Target, an AraC-family transcriptional regulator from Pseudomonas (possibly a single domain of it): MNSDHYAVLPNVACISAGPLRPWQERLAKQMLLDSLDTGISVSALAEACAMSRSYFTRKFKRSTGLAPQEWLRQQRIHKSKELLATSTMLLADIALECGFYDQPHFCRVFARAEGLTPLAWQQQLRVAA

Starting minibinder, 85 residues: SFRKRKEKILEEQMEAAFKELIAFIRRFLRFKRYPRPYRERRRSPNREFYYYVSPEERRYKAQKKEDIERMDDLEEQLERVEKKQ

Folding the sequences together gives this model.
Amino acid sequence: MNSDHYAVLPNVACISAGPLRPWQERLAKQMLLDSLDTGISVSALAEACAMSRSYFTRKFKRSTGLAPQEWLRQQRIHKSKELLATSTMLLADIALECGFYDQPHFCRVFARAEGLTPLAWQQQLRVAA
Amino acid sequence: SFRKRKEKILEEQMEAAFKELIAFIRRFLRFKRYPRPYRERRRSPNREFYYYVSPEERRYKAQKKEDIERMDDLEEQLERVEKKQ
Repeated sequence: MNSDHYAVLPNVACISAGPLRPWQERLAKQMLLDSLDTGISVSALAEACAMSRSYFTRKFKRSTGLAPQEWLRQQRIHKSKELLATSTMLLADIALECGFYDQPHFCRVFARAEGLTPLAWQQQLRVAA
Repeated sequence: SFRKRKEKILEEQMEAAFKELIAFIRRFLRFKRYPRPYRERRRSPNREFYYYVSPEERRYKAQKKEDIERMDDLEEQLERVEKKQ
């Protein structure tokens, strides 16, 4: 019976798979939110938490259920919903304010996440009022 | 009650340390994005080429060391406060 496969794969990942400490999770989230429009490297997040990039990514995913870039994308969508609901900004301006490359990129990511285009989502909110 | 006051004091200490840590990291990240003139190549002792380190870069490196030491202190403080909660 060959056990080499088990020794290579699980030991380090299992030992290091715990969540971020509460202050680390808060710090990483705040750094991501501070950089919502520009983005931030996973290396910078990991350095702030005094750990390697891969170790940080695994712990962040354990703590939040999402990789750092996926979490950032979700926050960008959240902010865009707030702007759609509370402002008269053009979609192109909302896209740039939230850190999307342009309006088409914003619309694609939004539709993938929400199932509706930004305009359709905005109209659904107004009809419900 | 005394327990509520102790919990509030610890929460305020955690907030103050966290805000200070964020301020240091924000400054640290700005310096990482700053372009640096750098002309050093890998070299042997007998090469004449030397790189120049400007006074501003020297201050940045000295300040960076102090910022890192301060950040380590703040992280230890956060750990201690979280263990008490």

The site is mostly helical, with nonpolar side chains flanked by charges. On binder helix 1, Phe18, Leu21, Ile22 and Ile25 cover the target's Trp23, Leu27 and Met31, while Glu15, Arg26 and Lys32 form salt bridges with the target's Arg26, Asp34 and Glu47, respectively. On binder helix 2, Glu75, Leu78, Glu79 and Glu82 gather around the target's Trp23.

All structures and effects are computed, not measured, and come from comparing predicted interfaces. Each variant is built on, and compared with, the best design so far, called the working design.

## Variant 1: Phe28Leu and Glu79Phe

Binder Phe28, on helix 1, grazes target Glu47. Binder Glu79, on helix 2, lies against the target's Arg21 and Trp23, with a salt bridge to the first and a hydrogen bond to the second.

The variant is predicted to bind worse, and its position on the target is uncertain. Phenylalanine can make neither polar bond, a plausible cost, although Phe28Leu may also contribute.

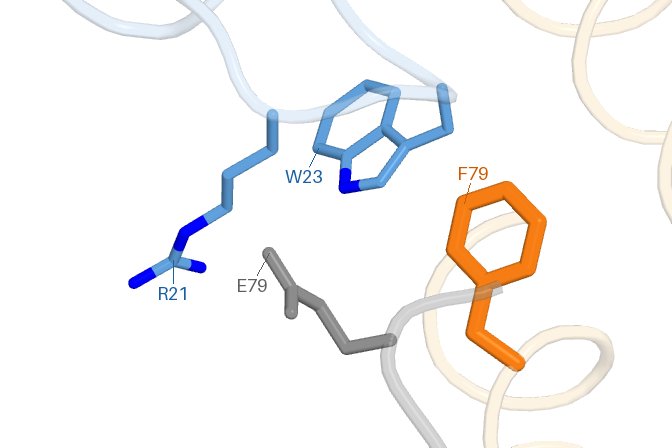
Glu79Phe overlaid on the earlier pose near target Arg21 and Trp23, with the old side chain gray, the new one orange and target residues blue, as in all close-ups. Only one of the repeated predictions is pictured each time, with dashes for its possible hydrogen bonds; the description keeps to bonds found in a majority of the models.

## Variant 2: Lys32Asn

Binder Lys32, on helix 1, forms a salt bridge with target Glu47.

Lys32Asn rates as a predicted loss for binding. No reliable pose emerges, but the shorter, neutral asparagine presumably cannot replace the charge pair.

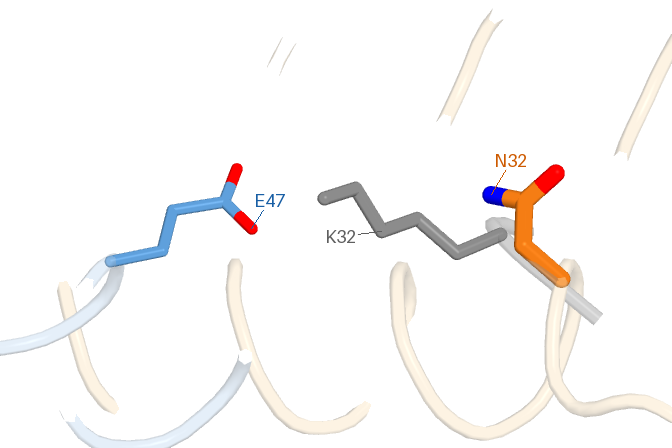
Lys32Asn beside target Glu47.

## Variant 3: Phe28Tyr and Glu79Leu

These mutations replace the binder ring that brushes target Glu47 and the glutamate that bonds to target Arg21 and Trp23.

The model estimates that the pair diminishes binding, and it cannot place the binder with confidence. Both nonpolar replacements of Glu79 accompany a decline, suggesting that its polar bonds matter in this pose, but neither is tested apart from a mutation of Phe28.

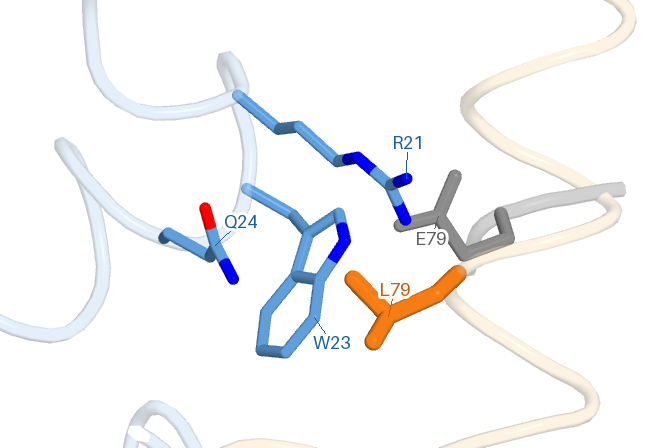
Glu79Leu overlaid on the earlier pose, with target Arg21, Trp23 and Gln24.

## Variant 4: Glu82Arg

Binder Glu82, near the end of helix 2, rests on the target's Pro22 and Trp23 and hydrogen-bonds to the Trp23 backbone.

The Glu82Arg variant is expected to bind less well, with no dependable pose. Arginine probably forfeits the backbone bond and brings positive charge near target Arg21.

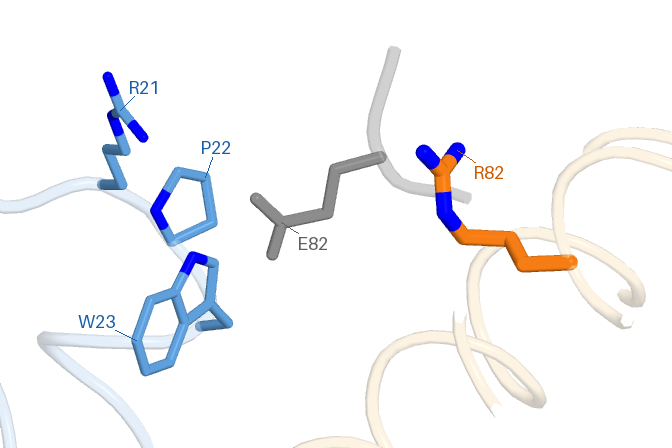
Glu82Arg overlaid on the earlier pose, with target Arg21, Pro22 and Trp23.

## Variant 5: Ile25Phe and Leu78Tyr

Binder Ile25 sits against the target's Leu27 and Met31, and binder Leu78 against its Trp23.

The pair counts as a predicted setback for binding and leaves the pose unresolved. Aromatic rings may be too bulky for these aliphatic positions, though either mutation could be responsible.

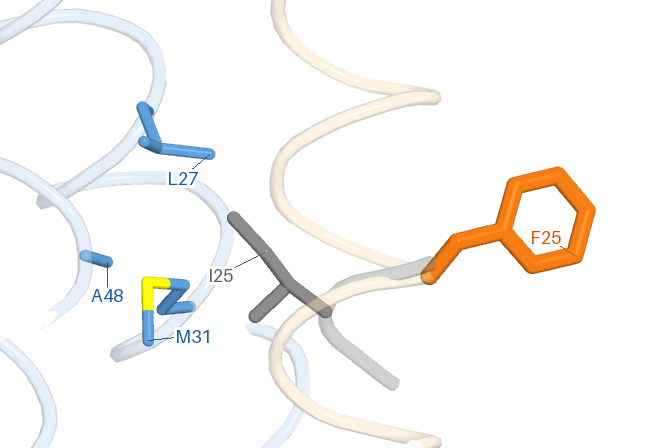
Ile25Phe overlaid on the earlier pose, with target Leu27, Met31 and Ala48.

## Variant 6: Lys64Val

Binder Lys64, on helix 2, has no consistent contact with the target.

The model estimates that Lys64Val greatly boosts binding, and the variant becomes the working design. Val64 packs against target Ala48, and the pose shifts. Binder Ile68 now meets the target's Trp23 and Cys49, while binder Glu57 comes close to the like-charged target Glu47. Farther along helix 2, Glu75 and Leu78 leave target Trp23, and Glu79 loses its salt bridge.

A compact nonpolar side chain probably lets the middle of helix 2 settle on a surface where a lysine would be costly to bury.

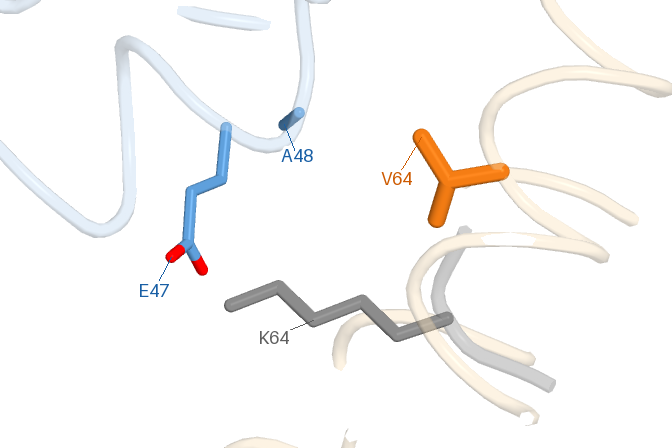
Lys64Val near target Glu47 and Ala48, with the old binder overlaid on the new pose.

## Variant 7: Arg33Leu

Binder Arg33, on helix 1, only skims the target's Thr38 and Gly39.

The Arg33Leu variant is predicted to bind far worse. Leu33 makes no lasting contact, binder Val64 leaves target Ala48, and binder Glu57 moves away from target Glu47. Arg33 may help maintain the pose, but its slight contacts do not explain so large an effect.

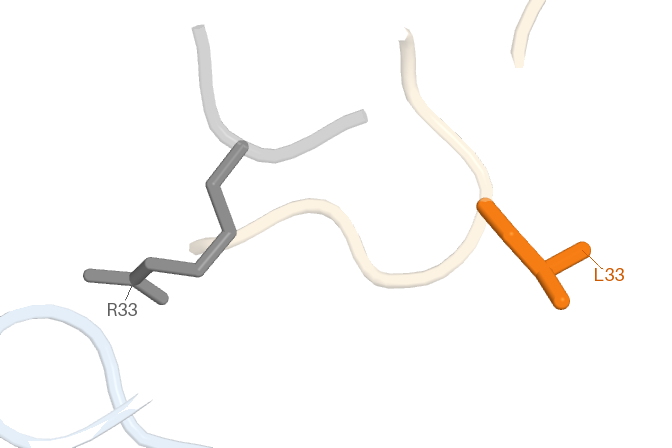
Arg33Leu with the old binder overlaid on the new pose and no target residue close enough to draw.

## Variant 8: Arg33Lys and Val64Gln

Binder Arg33 lightly touches target Thr38 and Gly39, and binder Val64 lies on target Ala48.

Together the mutations are a large predicted loss for binding, with no reliable placement. Glutamine returns a longer, polar side chain to position 64, which may undo the benefit of valine. Lysine keeps the charge at 33, but that position is sensitive and could share the blame.

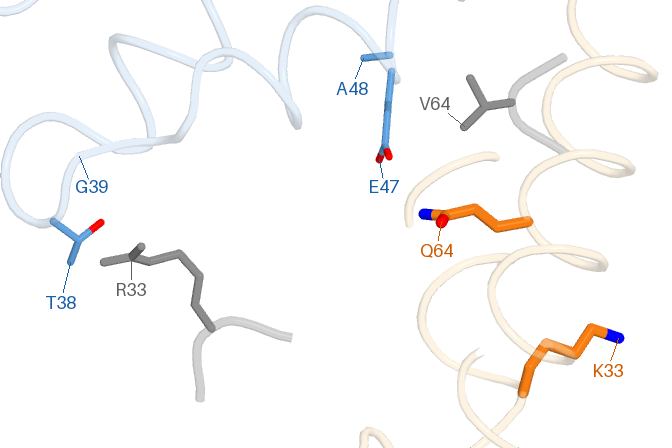
Val64Gln and Arg33Lys overlaid on the earlier pose, with target Thr38, Gly39, Glu47 and Ala48.

## Variant 9: Glu57His and Asp72Asn

On binder helix 2, Glu57 sits near target Glu47. Asp72 forms a salt bridge with target Arg21, and both touches and hydrogen-bonds to target Trp23.

The model estimates that the pair improves binding, and both mutations enter the working design. His57 lies against target Glu47 and hydrogen-bonds to it, likely turning a repulsion into an attraction. Asn72 trades the salt bridge for a hydrogen bond and packing with target Arg21, and keeps the bond to Trp23. Their separate contributions are unknown.

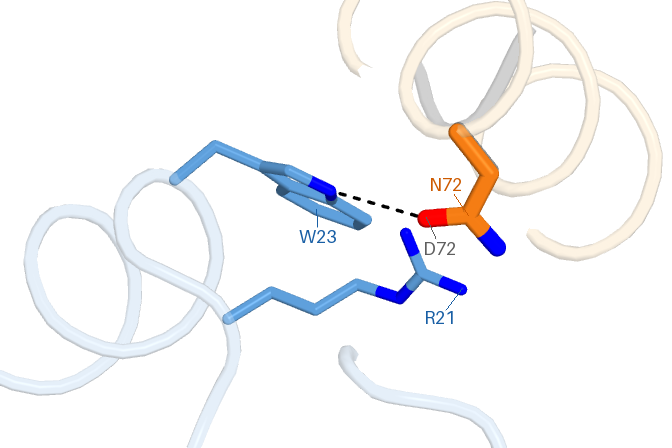
Asp72Asn beside target Arg21 and Trp23.

## Variant 10: Met14Ser and Phe18Tyr

On binder helix 1, Met14 contacts target Trp23, and Phe18 lies across the target's Arg26 and Leu27.

This variant is expected to bind much more weakly, and its pose is uncertain. Serine removes nonpolar cover from the tryptophan, while tyrosine adds a hydroxyl that may be hard to bury. Either could account for the decline.

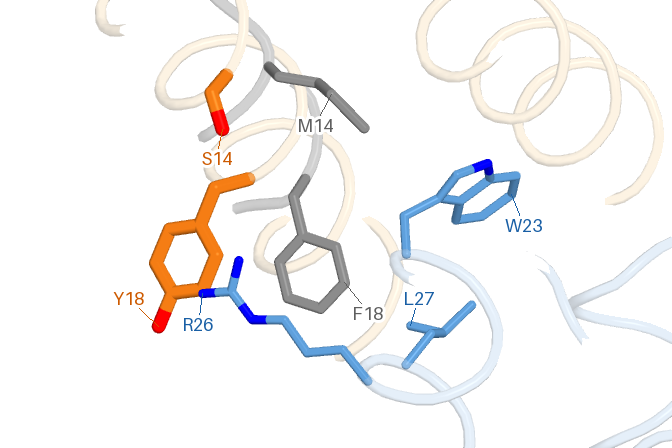
Phe18Tyr and Met14Ser overlaid on the earlier pose, with target Trp23, Arg26 and Leu27.

## Variant 11: Phe18Leu and Ile22Met

Binder Phe18 covers target Arg26 and Leu27, and binder Ile22 meets target Leu27 and Gln30.

The pair amounts to a severe predicted loss for binding. Yet both new residues keep those partners, and Met22 also reaches target Met31. Binder Leu21, Ile25 and Leu29 gain packing on target Leu27, Ala48 and Ile40, respectively, while binder His57 loses its packing on target Glu47. The contacts offer little explanation, though leucine may fill the space less well than the ring.

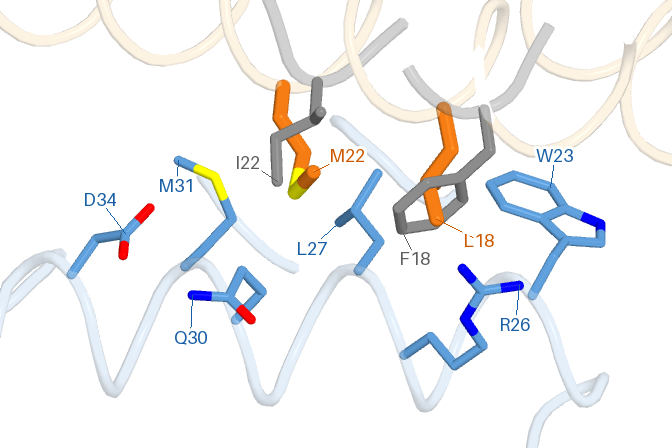
Ile22Met and Phe18Leu among target Trp23, Arg26, Leu27, Gln30, Met31 and Asp34.

## Variant 12: Ile22Leu and Ile68Ala

Binder Ile22 contacts target Leu27 and Gln30. Binder Ile68, on helix 2, contacts target Trp23, Cys49 and Ala50.

The model estimates that these mutations strengthen binding, and both are carried forward. Leu22 keeps the same partners, whereas Ala68 retains only Trp23. Binder Glu75 gains packing on target Pro22 and a hydrogen bond to the Trp23 backbone. The smaller alanine may let helix 2 sit closer, and both new residues favor helices, but neither is tested alone.

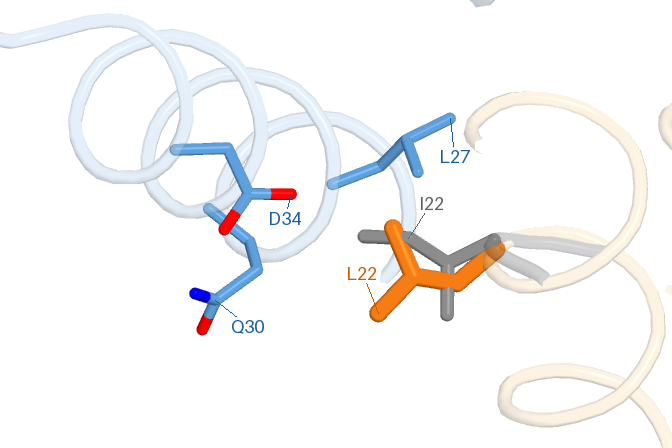
Ile22Leu with target Leu27, Gln30 and Asp34.

## Variant 13: Lys61Arg and Ala68Glu

On binder helix 2, Lys61 lies against target Glu47 and Ala68 against target Trp23.

The variant is predicted to bind far less well. Neither new residue holds a contact, binder His57 and Tyr60 stop packing on target Glu47, and binder Glu75 loses its backbone bond. A charged glutamate in a tight, nonpolar spot could push the helix away, although the bulkier head of Arg61 may also interfere.

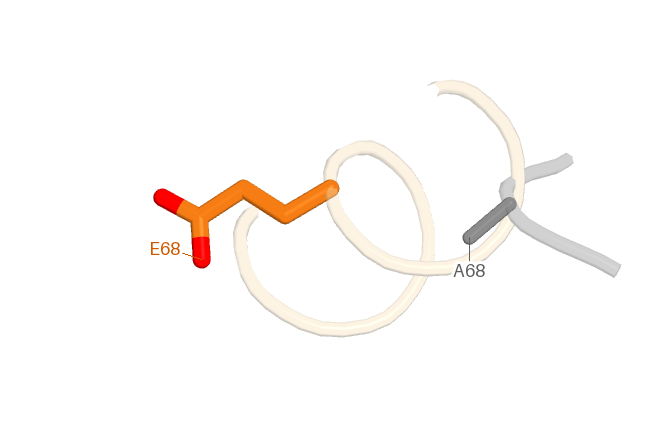
Ala68Glu with the old binder overlaid on the new pose and no target residue within drawing range.

## Variant 14: Glu15Tyr and Ile25Leu

Binder Glu15 forms a salt bridge with target Arg26. Binder Ile25 fits against target Leu27, Met31 and Ala48.

The combination rates as a major predicted setback for binding. The binder adopts a different pose, in which neither new residue consistently touches the target. Losing the charge pair and reshaping a central side chain may together unseat helix 1.

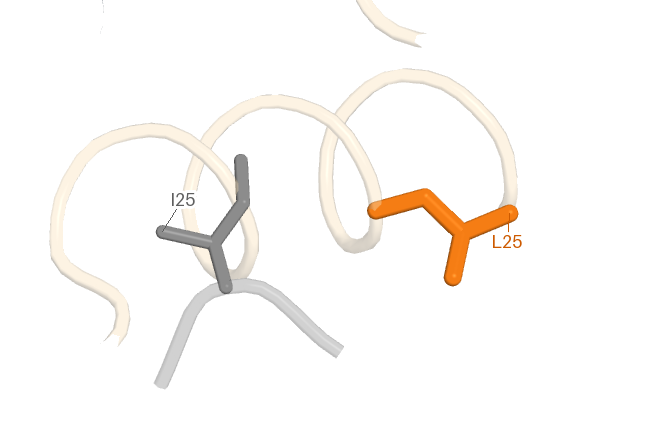
Ile25Leu with the old binder overlaid on the new pose and no target residue near enough to show.

## Variant 15: Ile25Leu

Here the only mutation is at binder Ile25, which contacts target Leu27, Met31 and Ala48.

The model estimates that Ile25Leu reduces binding. Leu25 keeps Leu27 and Ala48 but loses Met31. Binder Leu21 takes up contact with target Leu27 as binder Leu22 gives it up, and binder His57 no longer packs on target Glu47. The branching of isoleucine seems to fit this spot better. The decline is milder than in variant 14, implying an added cost from Glu15Tyr there.

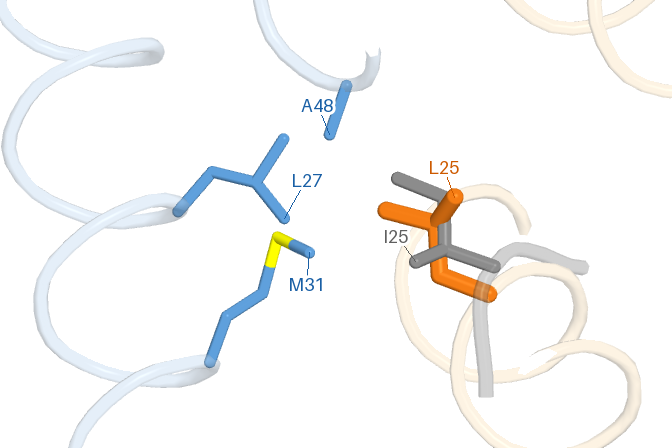
Ile25Leu with target Leu27, Met31 and Ala48.

## Variant 16: Lys19Gln

Binder Lys19, on helix 1, makes no persistent contact with the target.

The Lys19Gln variant is predicted to bind about equally well and is not adopted. Gln19 just brushes target Arg26, consistent with a peripheral position. Binder His57 and Tyr60 lose their packing on target Glu47, so that packing alone may count for little.

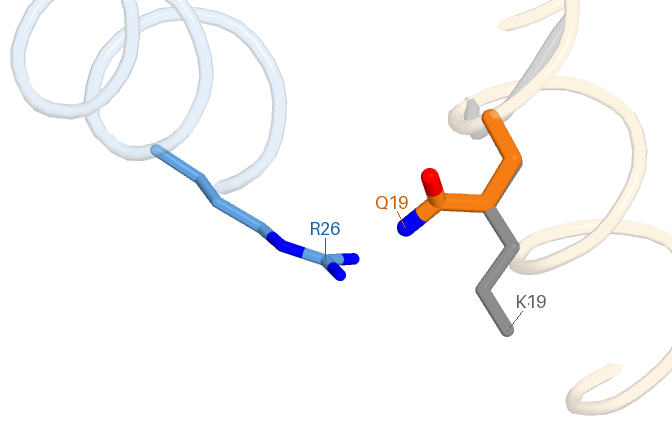
Lys19Gln near target Arg26.

## Variant 17: Leu29Asn

Binder Leu29, on helix 1, makes glancing contact with target Met31 and Ile40.

Leu29Asn rates as roughly neutral for predicted binding, and the working design keeps leucine. Asn29 touches the same residues just as lightly, so the position is probably too exposed for hydrophobicity to matter much.

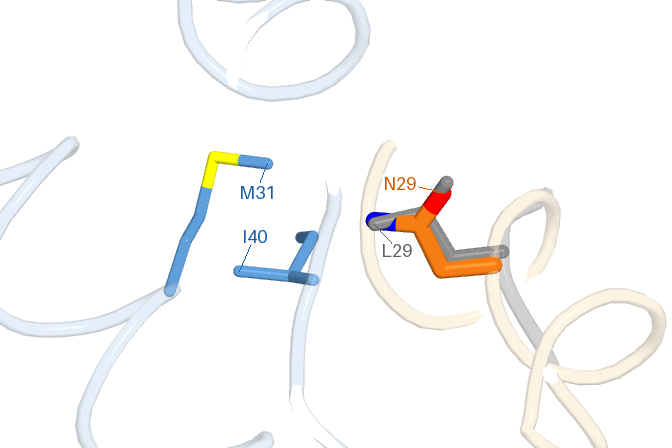
Leu29Asn with target Met31 and Ile40.

## Variant 18: Glu15Tyr and Asn72Phe

Binder Glu15 pairs with target Arg26, while binder Asn72 nestles against target Arg21 and Trp23 and hydrogen-bonds to both.

The model estimates that the pair sharply diminishes binding, and it finds no trustworthy pose. Aromatic rings displace polar bonds on both helices. The result agrees with a cost from Glu15Tyr, but leaves the share of Asn72Phe undetermined.

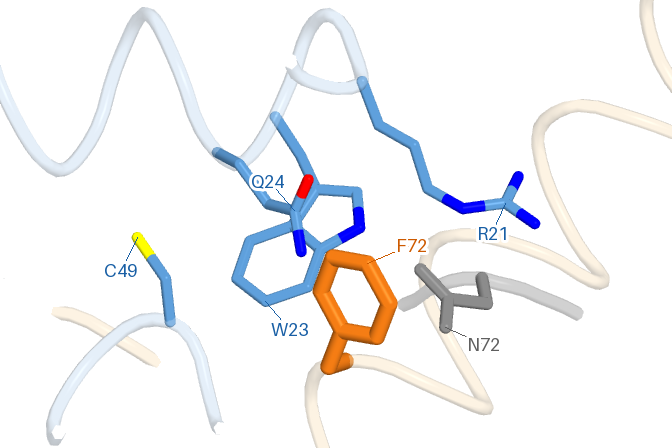
Asn72Phe overlaid on the earlier pose, with target Arg21, Trp23, Gln24 and Cys49.

## The final design

The best design overall is variant 12, which carries Ile22Leu, Glu57His, Lys64Val, Ile68Ala and Asp72Asn. It is predicted to bind far better than the starting design, with a confidently modelled interface.

Final sequence: SFRKRKEKILEEQMEAAFKELLAFIRRFLRFKRYPRPYRERRRSPNREFYYYVSPEHRRYKAQVKEDAERMNDLEEQLERVEKKQ

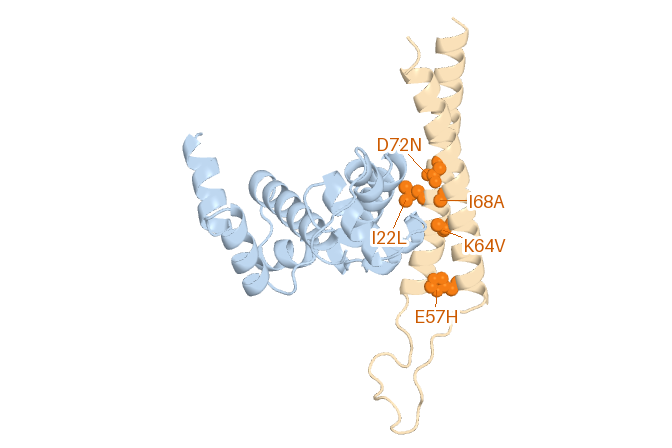
The final complex, with the target pale blue, the binder pale orange and the side chains that differ from the start as orange spheres.

## What the target wants from a binder

The predictions favor closely fitted nonpolar side chains at the center. On binder helix 1, Met14, Phe18, Leu21, Leu22 and Ile25 cover the patch formed by target Trp23, Leu27 and Met31, with isoleucine preferred to leucine at 25. On helix 2, compact residues appear to suit: Ala68 joins Met71 against target Trp23, and Val64 on target Ala48 gives the clearest single gain.

Around this core, the favored design supplies polar partners. Binder Glu15 and Arg26 pair with target Arg26 and Asp34, respectively. Binder His57, supported by Tyr60 and Lys61, faces target Glu47. Binder Asn72, Glu75 and Glu76 engage the target's Arg21 to Trp23 segment.

The predictions argue against long polar or charged residues at binder positions 64 and 68, an acid facing target Glu47, and hydrophobic or aromatic replacements for polar bonding residues, though much of this evidence comes from paired mutations. They also favor keeping binder Phe18 and, despite its slight contact, Arg33. Peripheral binder positions 19 and 29 tolerate the neutral polar residues tried.